# Nanobody variants against an L-asparaginase N-terminal domain-containing protein

The target is an L-asparaginase N-terminal domain-containing protein from Actinomycetes.

Target sequence: MTDRILVLTTGGTIDKEYSLAGELVIGAPTVPRLLEPVLSTLEFRVEEVLAKDSLDLDDDDRALIRQRVLEAEEDRIVLTHGTDTMTATAEAIGTVRDRVVVLTGAMQPARMRDSDASFNLGAAVAAVQLLPPGVYVAMSGRVLPAGAVVKDRAAGVFLPA

Starting nanobody, numbered sequentially rather than by an antibody scheme: QLQLVESGGGLVQAGGSLRLSCTASGFTGVMGWFRQGPGKEREFVASIGRDGRVTYYADSVKGRFTISRDNAKNTLYLQMNSLKSEDTAVYYCATTEGPREAWSEEDVYAYWGKGTRVTVSS

Co-folded model of the target and the binder:
């Protein structure tokens, strides 16, 4: 057991940036920059698994994410993911008995001034240290188990199912 | 002018280990290792935050390479274990200037070393 948290990144809006053509595209992971200025002794290891919009994920992608979660040495895992199919990935990871997995992301790119990215990441980091083994979603100020959370697309929020 | 000097490269058999060092002549930011294999574009290997607490690795090296830094010596390290022939490359040390969003992108790094050559033989 280490004091280290693994952060797995998969893309989604949290990692979007404007291209030179003015289009919003998925860039490199933003989590390292979000974590770096926090004064703490807590260690983070960041790995990029994928760089996709969640609507572009297929079953093989979700299986890869599951594999990375299960093979990790760390027992506290934060997973950044696009919001549209985050709940599907949370359910695809399935039952885990020896680690805490918290999925999060952002409704606005981390690069934007008023992004929810830092808030959600902070909630996920807190949740991963406190929750019993299992898979959870930390979005919209809530932390809810996989299978008990839905995205209300019209309102842009995550709610209890 | 900030200068970065890599050392520790050489010839090693597959499965072996090497430790690269990079000494900086002045103040540094987020630091990273990049590499360029024969006939390939330069690619990201690993990066580390200013206090050493946040590390970020390319998928191809995860579990095999460890990035670290010793700020008292102004030195960045890359421990490379379980080396494979595809790790053959010139390895470059780099540092940022100011806050940057994308630690794996070359254009966020302001200062670069000249590189050290690593050759992994079978």

Every structure and binding effect described here is computed, not measured.

1. The first candidate carries E101->P and E105->L in the binder's CDR3 loop. E101 forms a salt bridge with target R33 and rests against target R111, while E105 sits near the like charge of target E17. The model says the pair greatly weakens the interface, so the starting design remains the running best. No reliable pose emerges. Losing the salt bridge or constraining the loop with proline could be responsible, but neither mutation is isolated.

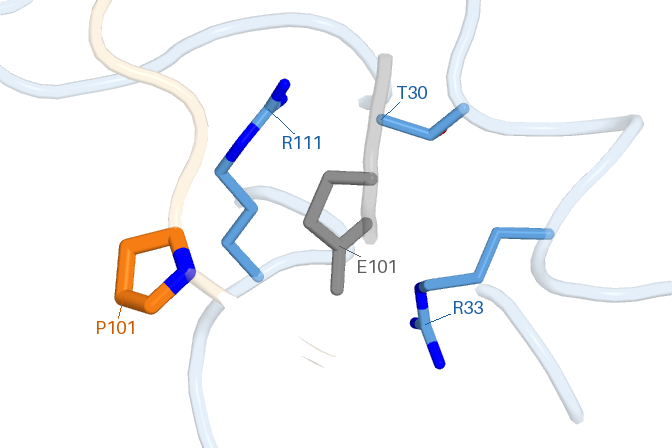
E101->P laid onto the earlier design's pose, with the old side chain gray, the new one orange, and target T30, R33 and R111 blue. Here and below, any dashes link polar atoms that lie close in one sampled model; only those that persist from model to model count as bonds in the text.

2. G49->K puts a long, charged side chain near the start of CDR2, where glycine only grazes target E36. Per the model, affinity probably falls sharply, and the mutation is dropped. The candidate cannot be placed on the target with confidence, perhaps because lysine needs room that this position lacks.

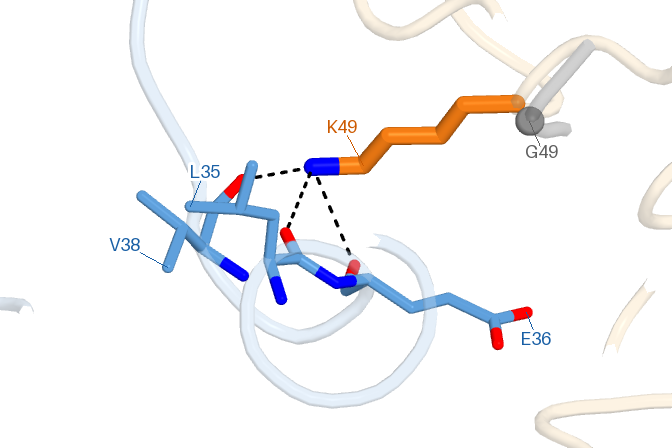
G49->K with target L35, E36 and V38.

3. S104->M changes a CDR3 serine that brushes target A28. The substitution reduces predicted affinity and is not kept. Methionine makes fuller contact with A28, but the neighboring binder residue W103 loses its contact with target R33. The added bulk may disturb a more useful interaction than the one it creates.

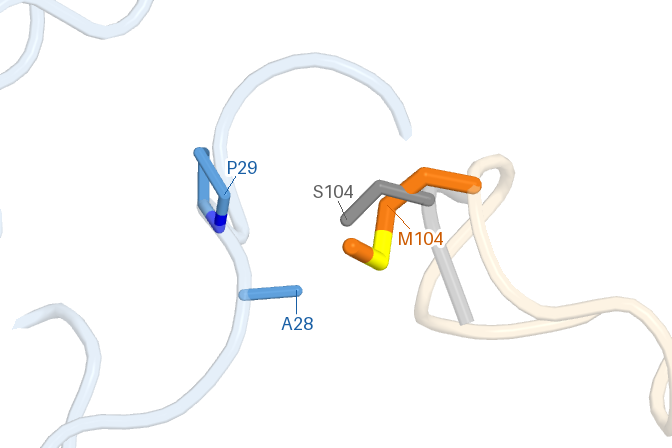
S104->M with target A28 and P29.

4. P99->N replaces a CDR3 proline that has no lasting contact with the target. The model says this strengthens the interface, and the candidate becomes the running best. Asparagine hydrogen-bonds to the backbone of target R33 and lies against target R33 and E36. Elsewhere, binder E101 gains a salt bridge with target R111, although binder D51 now sits near the like charge of E36. The gain plausibly comes from the amide, which can donate a hydrogen bond as proline cannot.

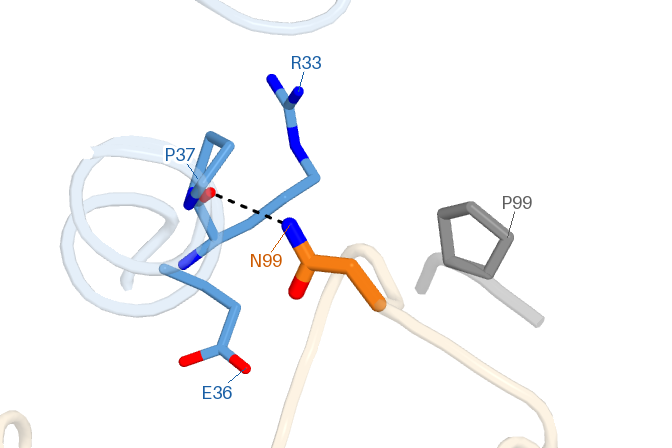
P99->N with target R33, E36 and P37.

5. This candidate combines D51->S in CDR2 with Y56->M in the strand that follows. D51 lies close to the acidic target E36, while Y56 touches target P29, P32 and V46 and hydrogen-bonds to target E48. Per the model, the pair probably boosts affinity, and both mutations join P99->N in the running best. S51 hydrogen-bonds to E36 through both backbone and side chain, and M56 retains the P32 and V46 contacts. Binder K62 gains a salt bridge with target E47, while binder R50 loses its bridge to E36. Trading charge repulsion for hydrogen bonds is a likely benefit, though the credit cannot be divided between the mutations.

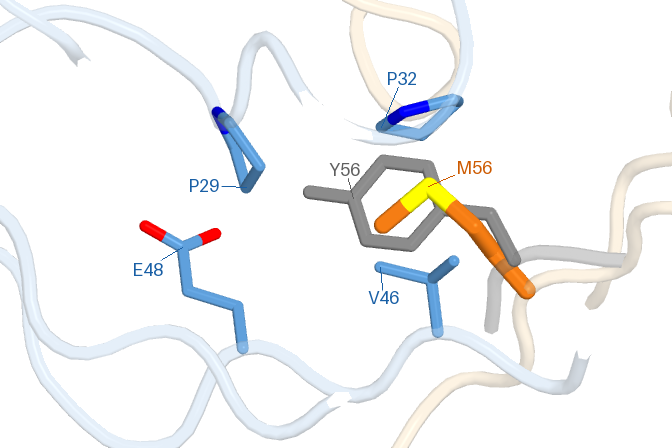
Y56->M with target P29, P32, V46 and E48.

6. R50->H and V54->L both alter CDR2. The backbone of R50 hydrogen-bonds to target E36, and V54 sits in a hydrophobic patch formed by target P32, L35 and F44, between a helix and a strand. The substitutions reduce predicted affinity, and neither is kept. Histidine preserves the backbone bond, and leucine touches the same patch plus target V46, so the contacts do not explain the loss.

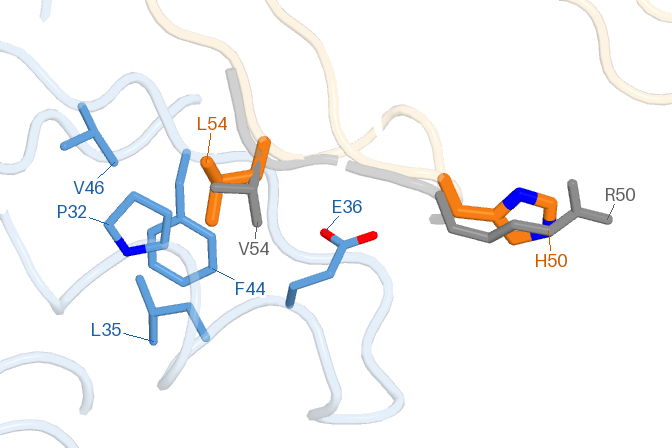
V54->L and R50->H with target P32, L35, E36, F44 and V46.

7. R53->Y is paired with T55->I, also in CDR2. R53 hydrogen-bonds to the backbone of target E36, V38, S40 and L42, where a helix runs into a loop. T55 pairs backbone to backbone with target strand residues F44 and V46, and its side chain also bonds to the F44 backbone. The model says the combination weakens the interface, so the running best stands. Tyrosine lies along target S40 through E43 without arginine's side-chain bonds, and isoleucine keeps only the backbone pairing. The missing hydrogen bonds are a plausible cause.

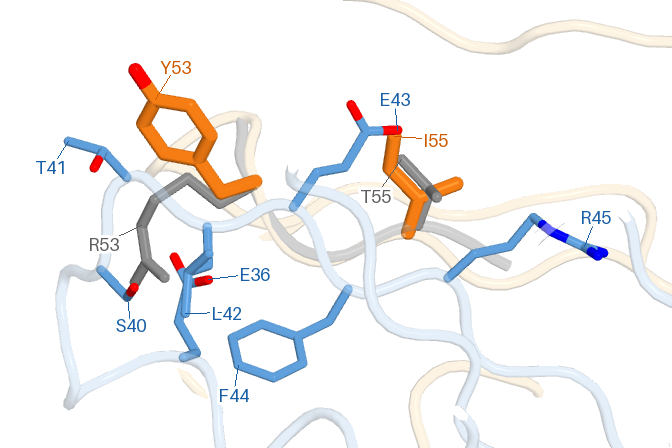
R53->Y and T55->I with target E36 and S40 through R45.

8. T55->A trims the threonine that pairs with target F44 and V46. Per the model, affinity probably stays about the same, and the mutation is not adopted. Alanine loses the hydroxyl's bond but maintains the backbone pairing, and binder Y57 gains a backbone bond to V46. This position appears to work mainly through its main chain.

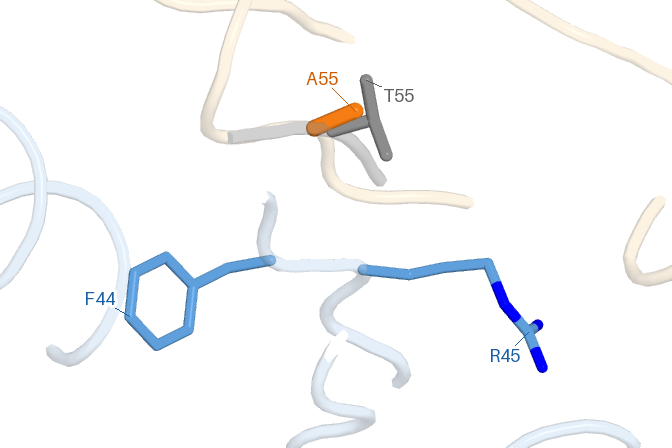
T55->A with target F44 and R45.

9. R53->Y now comes alone, replacing the arginine that bonds to the target backbone between E36 and L42. The substitution greatly reduces predicted affinity and is discarded. Tyrosine touches target S40, T41 and E43 and keeps the main-chain bond to target F44, but its ring apparently cannot replace a guanidinium group that donates hydrogen bonds in several directions. The milder loss in candidate 7 suggests that T55->I partly compensates there.

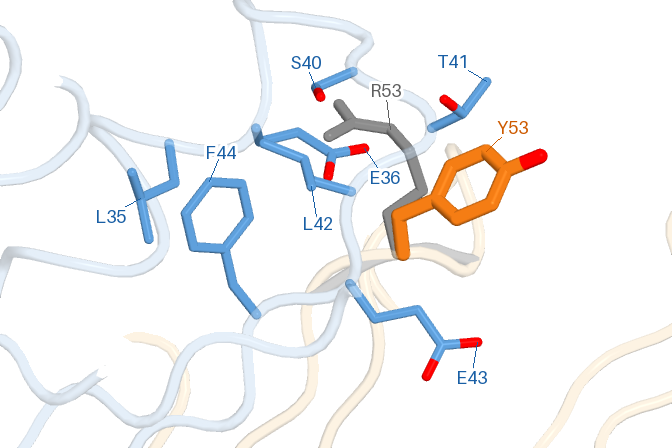
R53->Y with target L35, E36 and S40 through F44.

10. V54->T and W103->Q put polar side chains at hydrophobic positions in CDR2 and CDR3. V54 contacts target P32, L35 and F44, and W103 leans on target P32 and E36. The model says the interface becomes much weaker, and both mutations are dropped. T54 retains only F44 and Q103 only P32, while binder S51 and R53 lose their hydrogen bonds to E36. Reduced nonpolar contact may loosen the hold on the target helix, though either mutation could dominate.

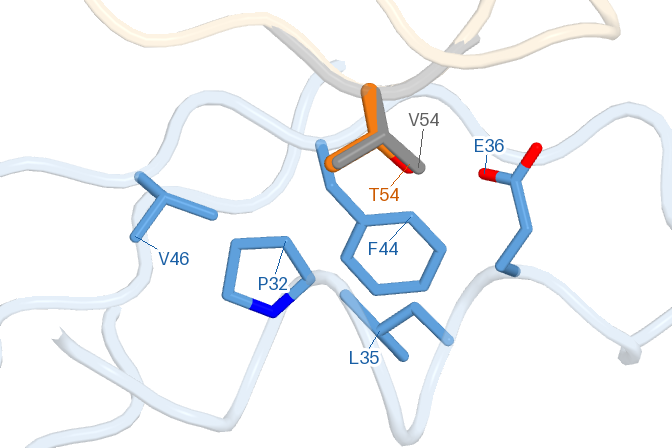
V54->T with target P32, L35, E36, F44 and V46.

11. V108->E adds a negative charge late in CDR3, where valine makes no consistent target contact. Per the model, this probably has little effect on affinity, and the running best is unchanged. Glutamate just reaches target R111 without forming a salt bridge, which suggests that the position is too peripheral for the opposite charges to matter much.

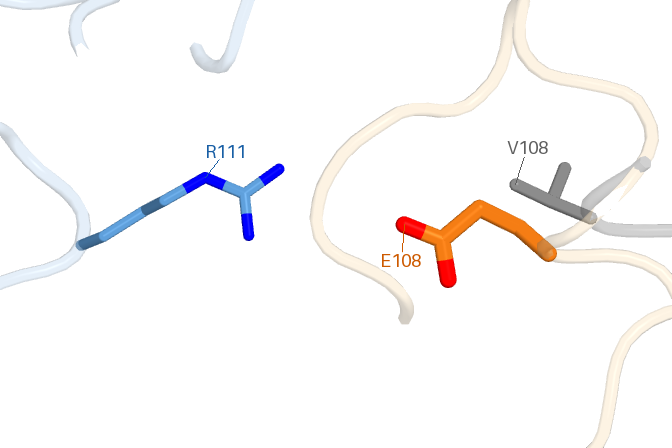
V108->E with target R111.

12. G49->K is applied to the running best, whose glycine still makes only glancing contact with target E36. The substitution greatly reduces predicted affinity and is set aside. As in candidate 2, there is no dependable pose to inspect. The same result in both backgrounds supports the idea that lysine crowds the interface or distorts CDR2.

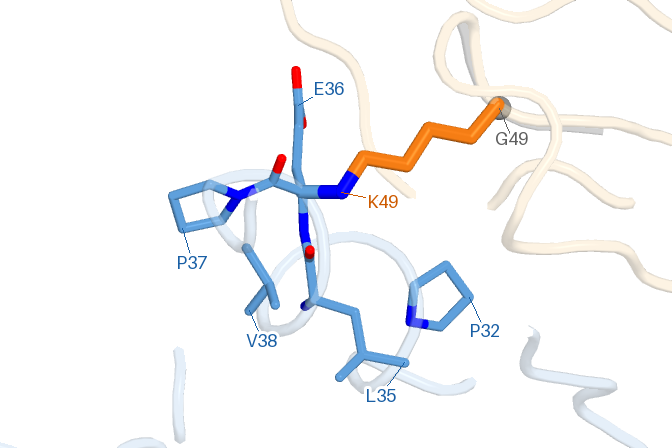
G49->K with target P32 and L35 through V38.

13. R53->L puts a branched hydrocarbon in place of the arginine that bonds to the backbone of target E36, V38, S40 and L42. The model says this weakens the interface, so arginine stays. Leucine nestles against target L35, V38, S40 and F44, but the side-chain hydrogen bonds disappear, and binder R50 and S51 lose their bonds to E36. The new hydrophobic contacts may explain why leucine costs less than tyrosine alone.

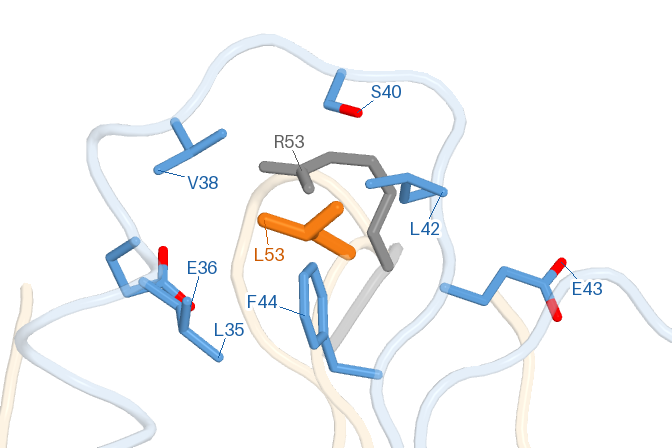
R53->L with target L35, E36, V38, S40, L42 and F44.

14. E105->N removes the charge from a CDR3 residue resting against target A28. Per the model, affinity is probably little altered, and the mutation is not carried forward. Asparagine has no persistent target contact, while binder E101 picks up a hydrogen bond to target T30. E105 therefore seems dispensable. That casts suspicion on E101->P in candidate 1, although leucine at position 105 could behave differently from asparagine.

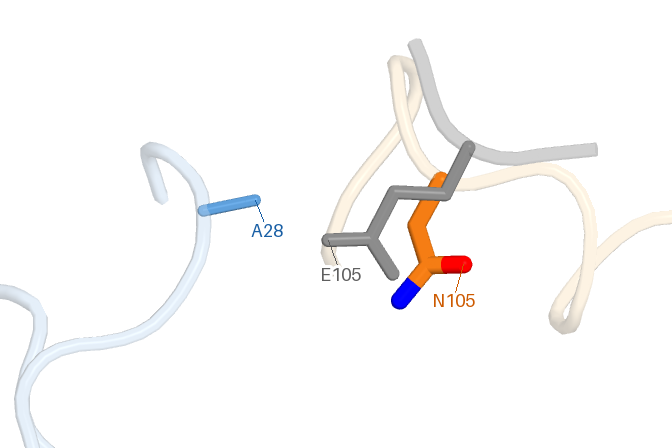
E105->N with target A28.

15. T55->W places a large aromatic side chain on the residue whose backbone pairs with target F44 and V46. The substitution sharply reduces predicted affinity and is not kept. The binder shifts to a different pose, in which W55 makes no stable contact. Binder R53 loses its bonds to target E36 and L42, and binder M56 leaves target P32. Tryptophan is probably too bulky to let the strands pair.

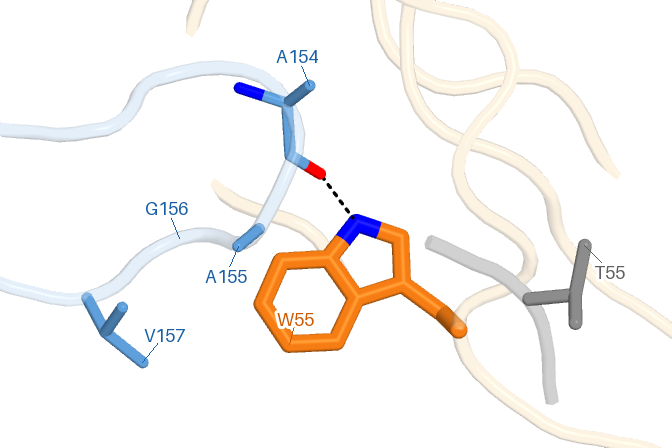
T55->W with the old binder laid onto the new pose, beside target A154, A155, G156 and V157.

16. S51->N and T55->V each replace a hydroxyl-bearing residue. S51 hydrogen-bonds to target E36, and T55 to the backbone of target F44 and V46. The model says the interface remains about as strong, and the running best stands. N51 only skims E36, and binder R53 also loses its bond to that residue, while V55 keeps the strand pairing and adds contact with target R45. Valine, which suits strands, may offset the losses, or the serine's bonds may matter less than the absence of an acid at position 51.

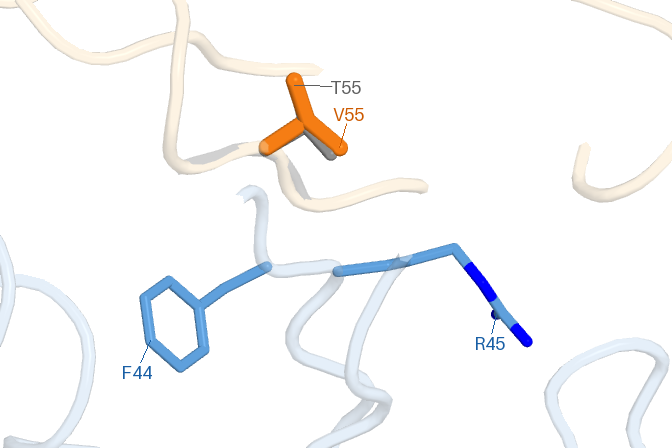
T55->V with target F44 and R45.

17. R100->P replaces a CDR3 arginine that has no sustained contact with the target. Per the model, it probably boosts affinity, and this candidate becomes the running best. Proline itself only brushes target R33. Elsewhere, binder M56 reaches target P29, binder Y57 gains a backbone bond to target V46, and binder K62 meets target R68. Binder D59 also no longer sits near the like charge of target E47. The benefit is likely indirect, with proline stiffening CDR3 in a shape that suits the target.

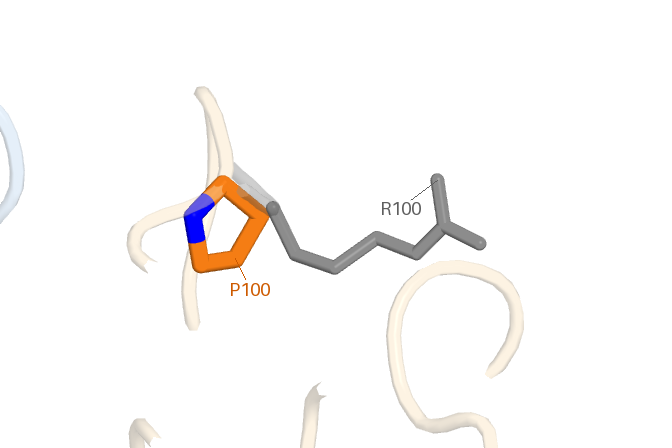
R100->P, with no target residue close enough to be drawn.

18. V54->Q puts a longer, polar side chain where valine meets target P32, L35 and F44. The substitution greatly reduces predicted affinity, so valine stays. Glutamine hydrogen-bonds to target E36 but loses P32, and binder S51 and R53 both lose their bonds to E36. Those bonds also vanish in candidate 10, suggesting that a polar residue in this hydrophobic patch unsettles the network around it.

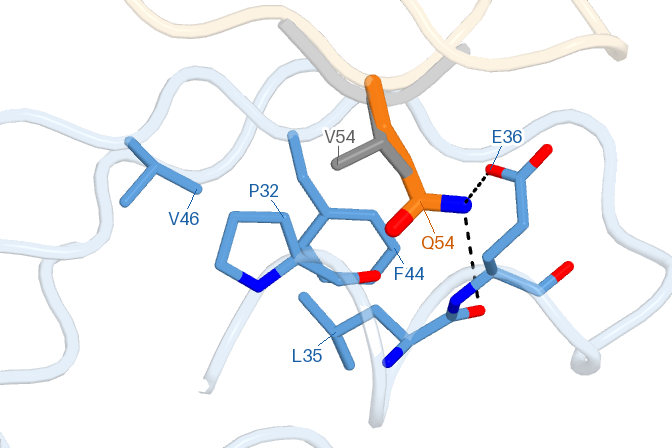
V54->Q with target P32, L35, E36, F44 and V46.

The best design overall is candidate 17, which carries D51->S, Y56->M, P99->N and R100->P. It ranks far above the starting design in predicted binding, and its interface is modelled with confidence.

Final sequence: QLQLVESGGGLVQAGGSLRLSCTASGFTGVMGWFRQGPGKEREFVASIGRSGRVTMYADSVKGRFTISRDNAKNTLYLQMNSLKSEDTAVYYCATTEGNPEAWSEEDVYAYWGKGTRVTVSS

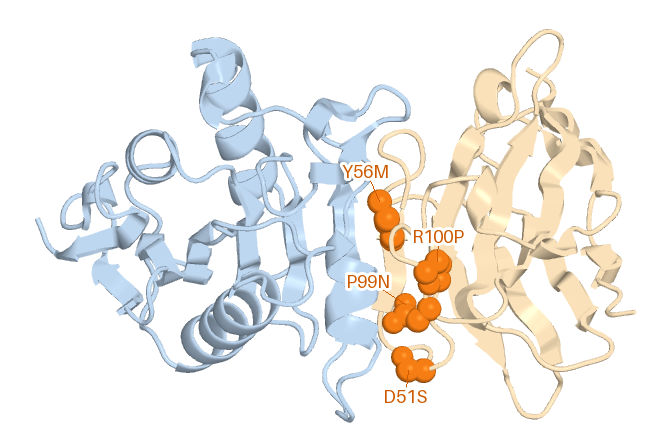
The whole final complex, with the target pale blue, the binder pale orange and the side chains that differ from the start shown as orange spheres.

Against this target, the predictions favor a binder whose backbone at positions 53, 55 and 57 pairs with the target strand at F44 and V46. Along that stretch, they prefer arginine at 53 to hydrogen-bond to the backbone of the target's helix end and loop, and a compact hydrophobic valine at 54 against target P32, L35 and F44. Position 55 accepts threonine, alanine or valine. Farther along, binder M56 supplies nonpolar contact, and binder D59 and K62 form salt bridges with target R68 and E71, respectively, although those two binder positions are never varied.

Along the target helix that carries R33 and E36, the predictions favor a neutral polar residue at binder position 51 near target E36, asparagine at 99 to bond to the backbone of target R33, and proline at 100. Binder E101 and W103 also hold this helix and seem worth retaining, though both are changed only in paired mutations. Positions 105 and 108 look more permissive. The changes predicted to cost affinity are lysine at 49, tyrosine or leucine at 53, a polar side chain at 54, tryptophan at 55 and methionine at 104. An added contact tends not to help when it displaces the interactions around it.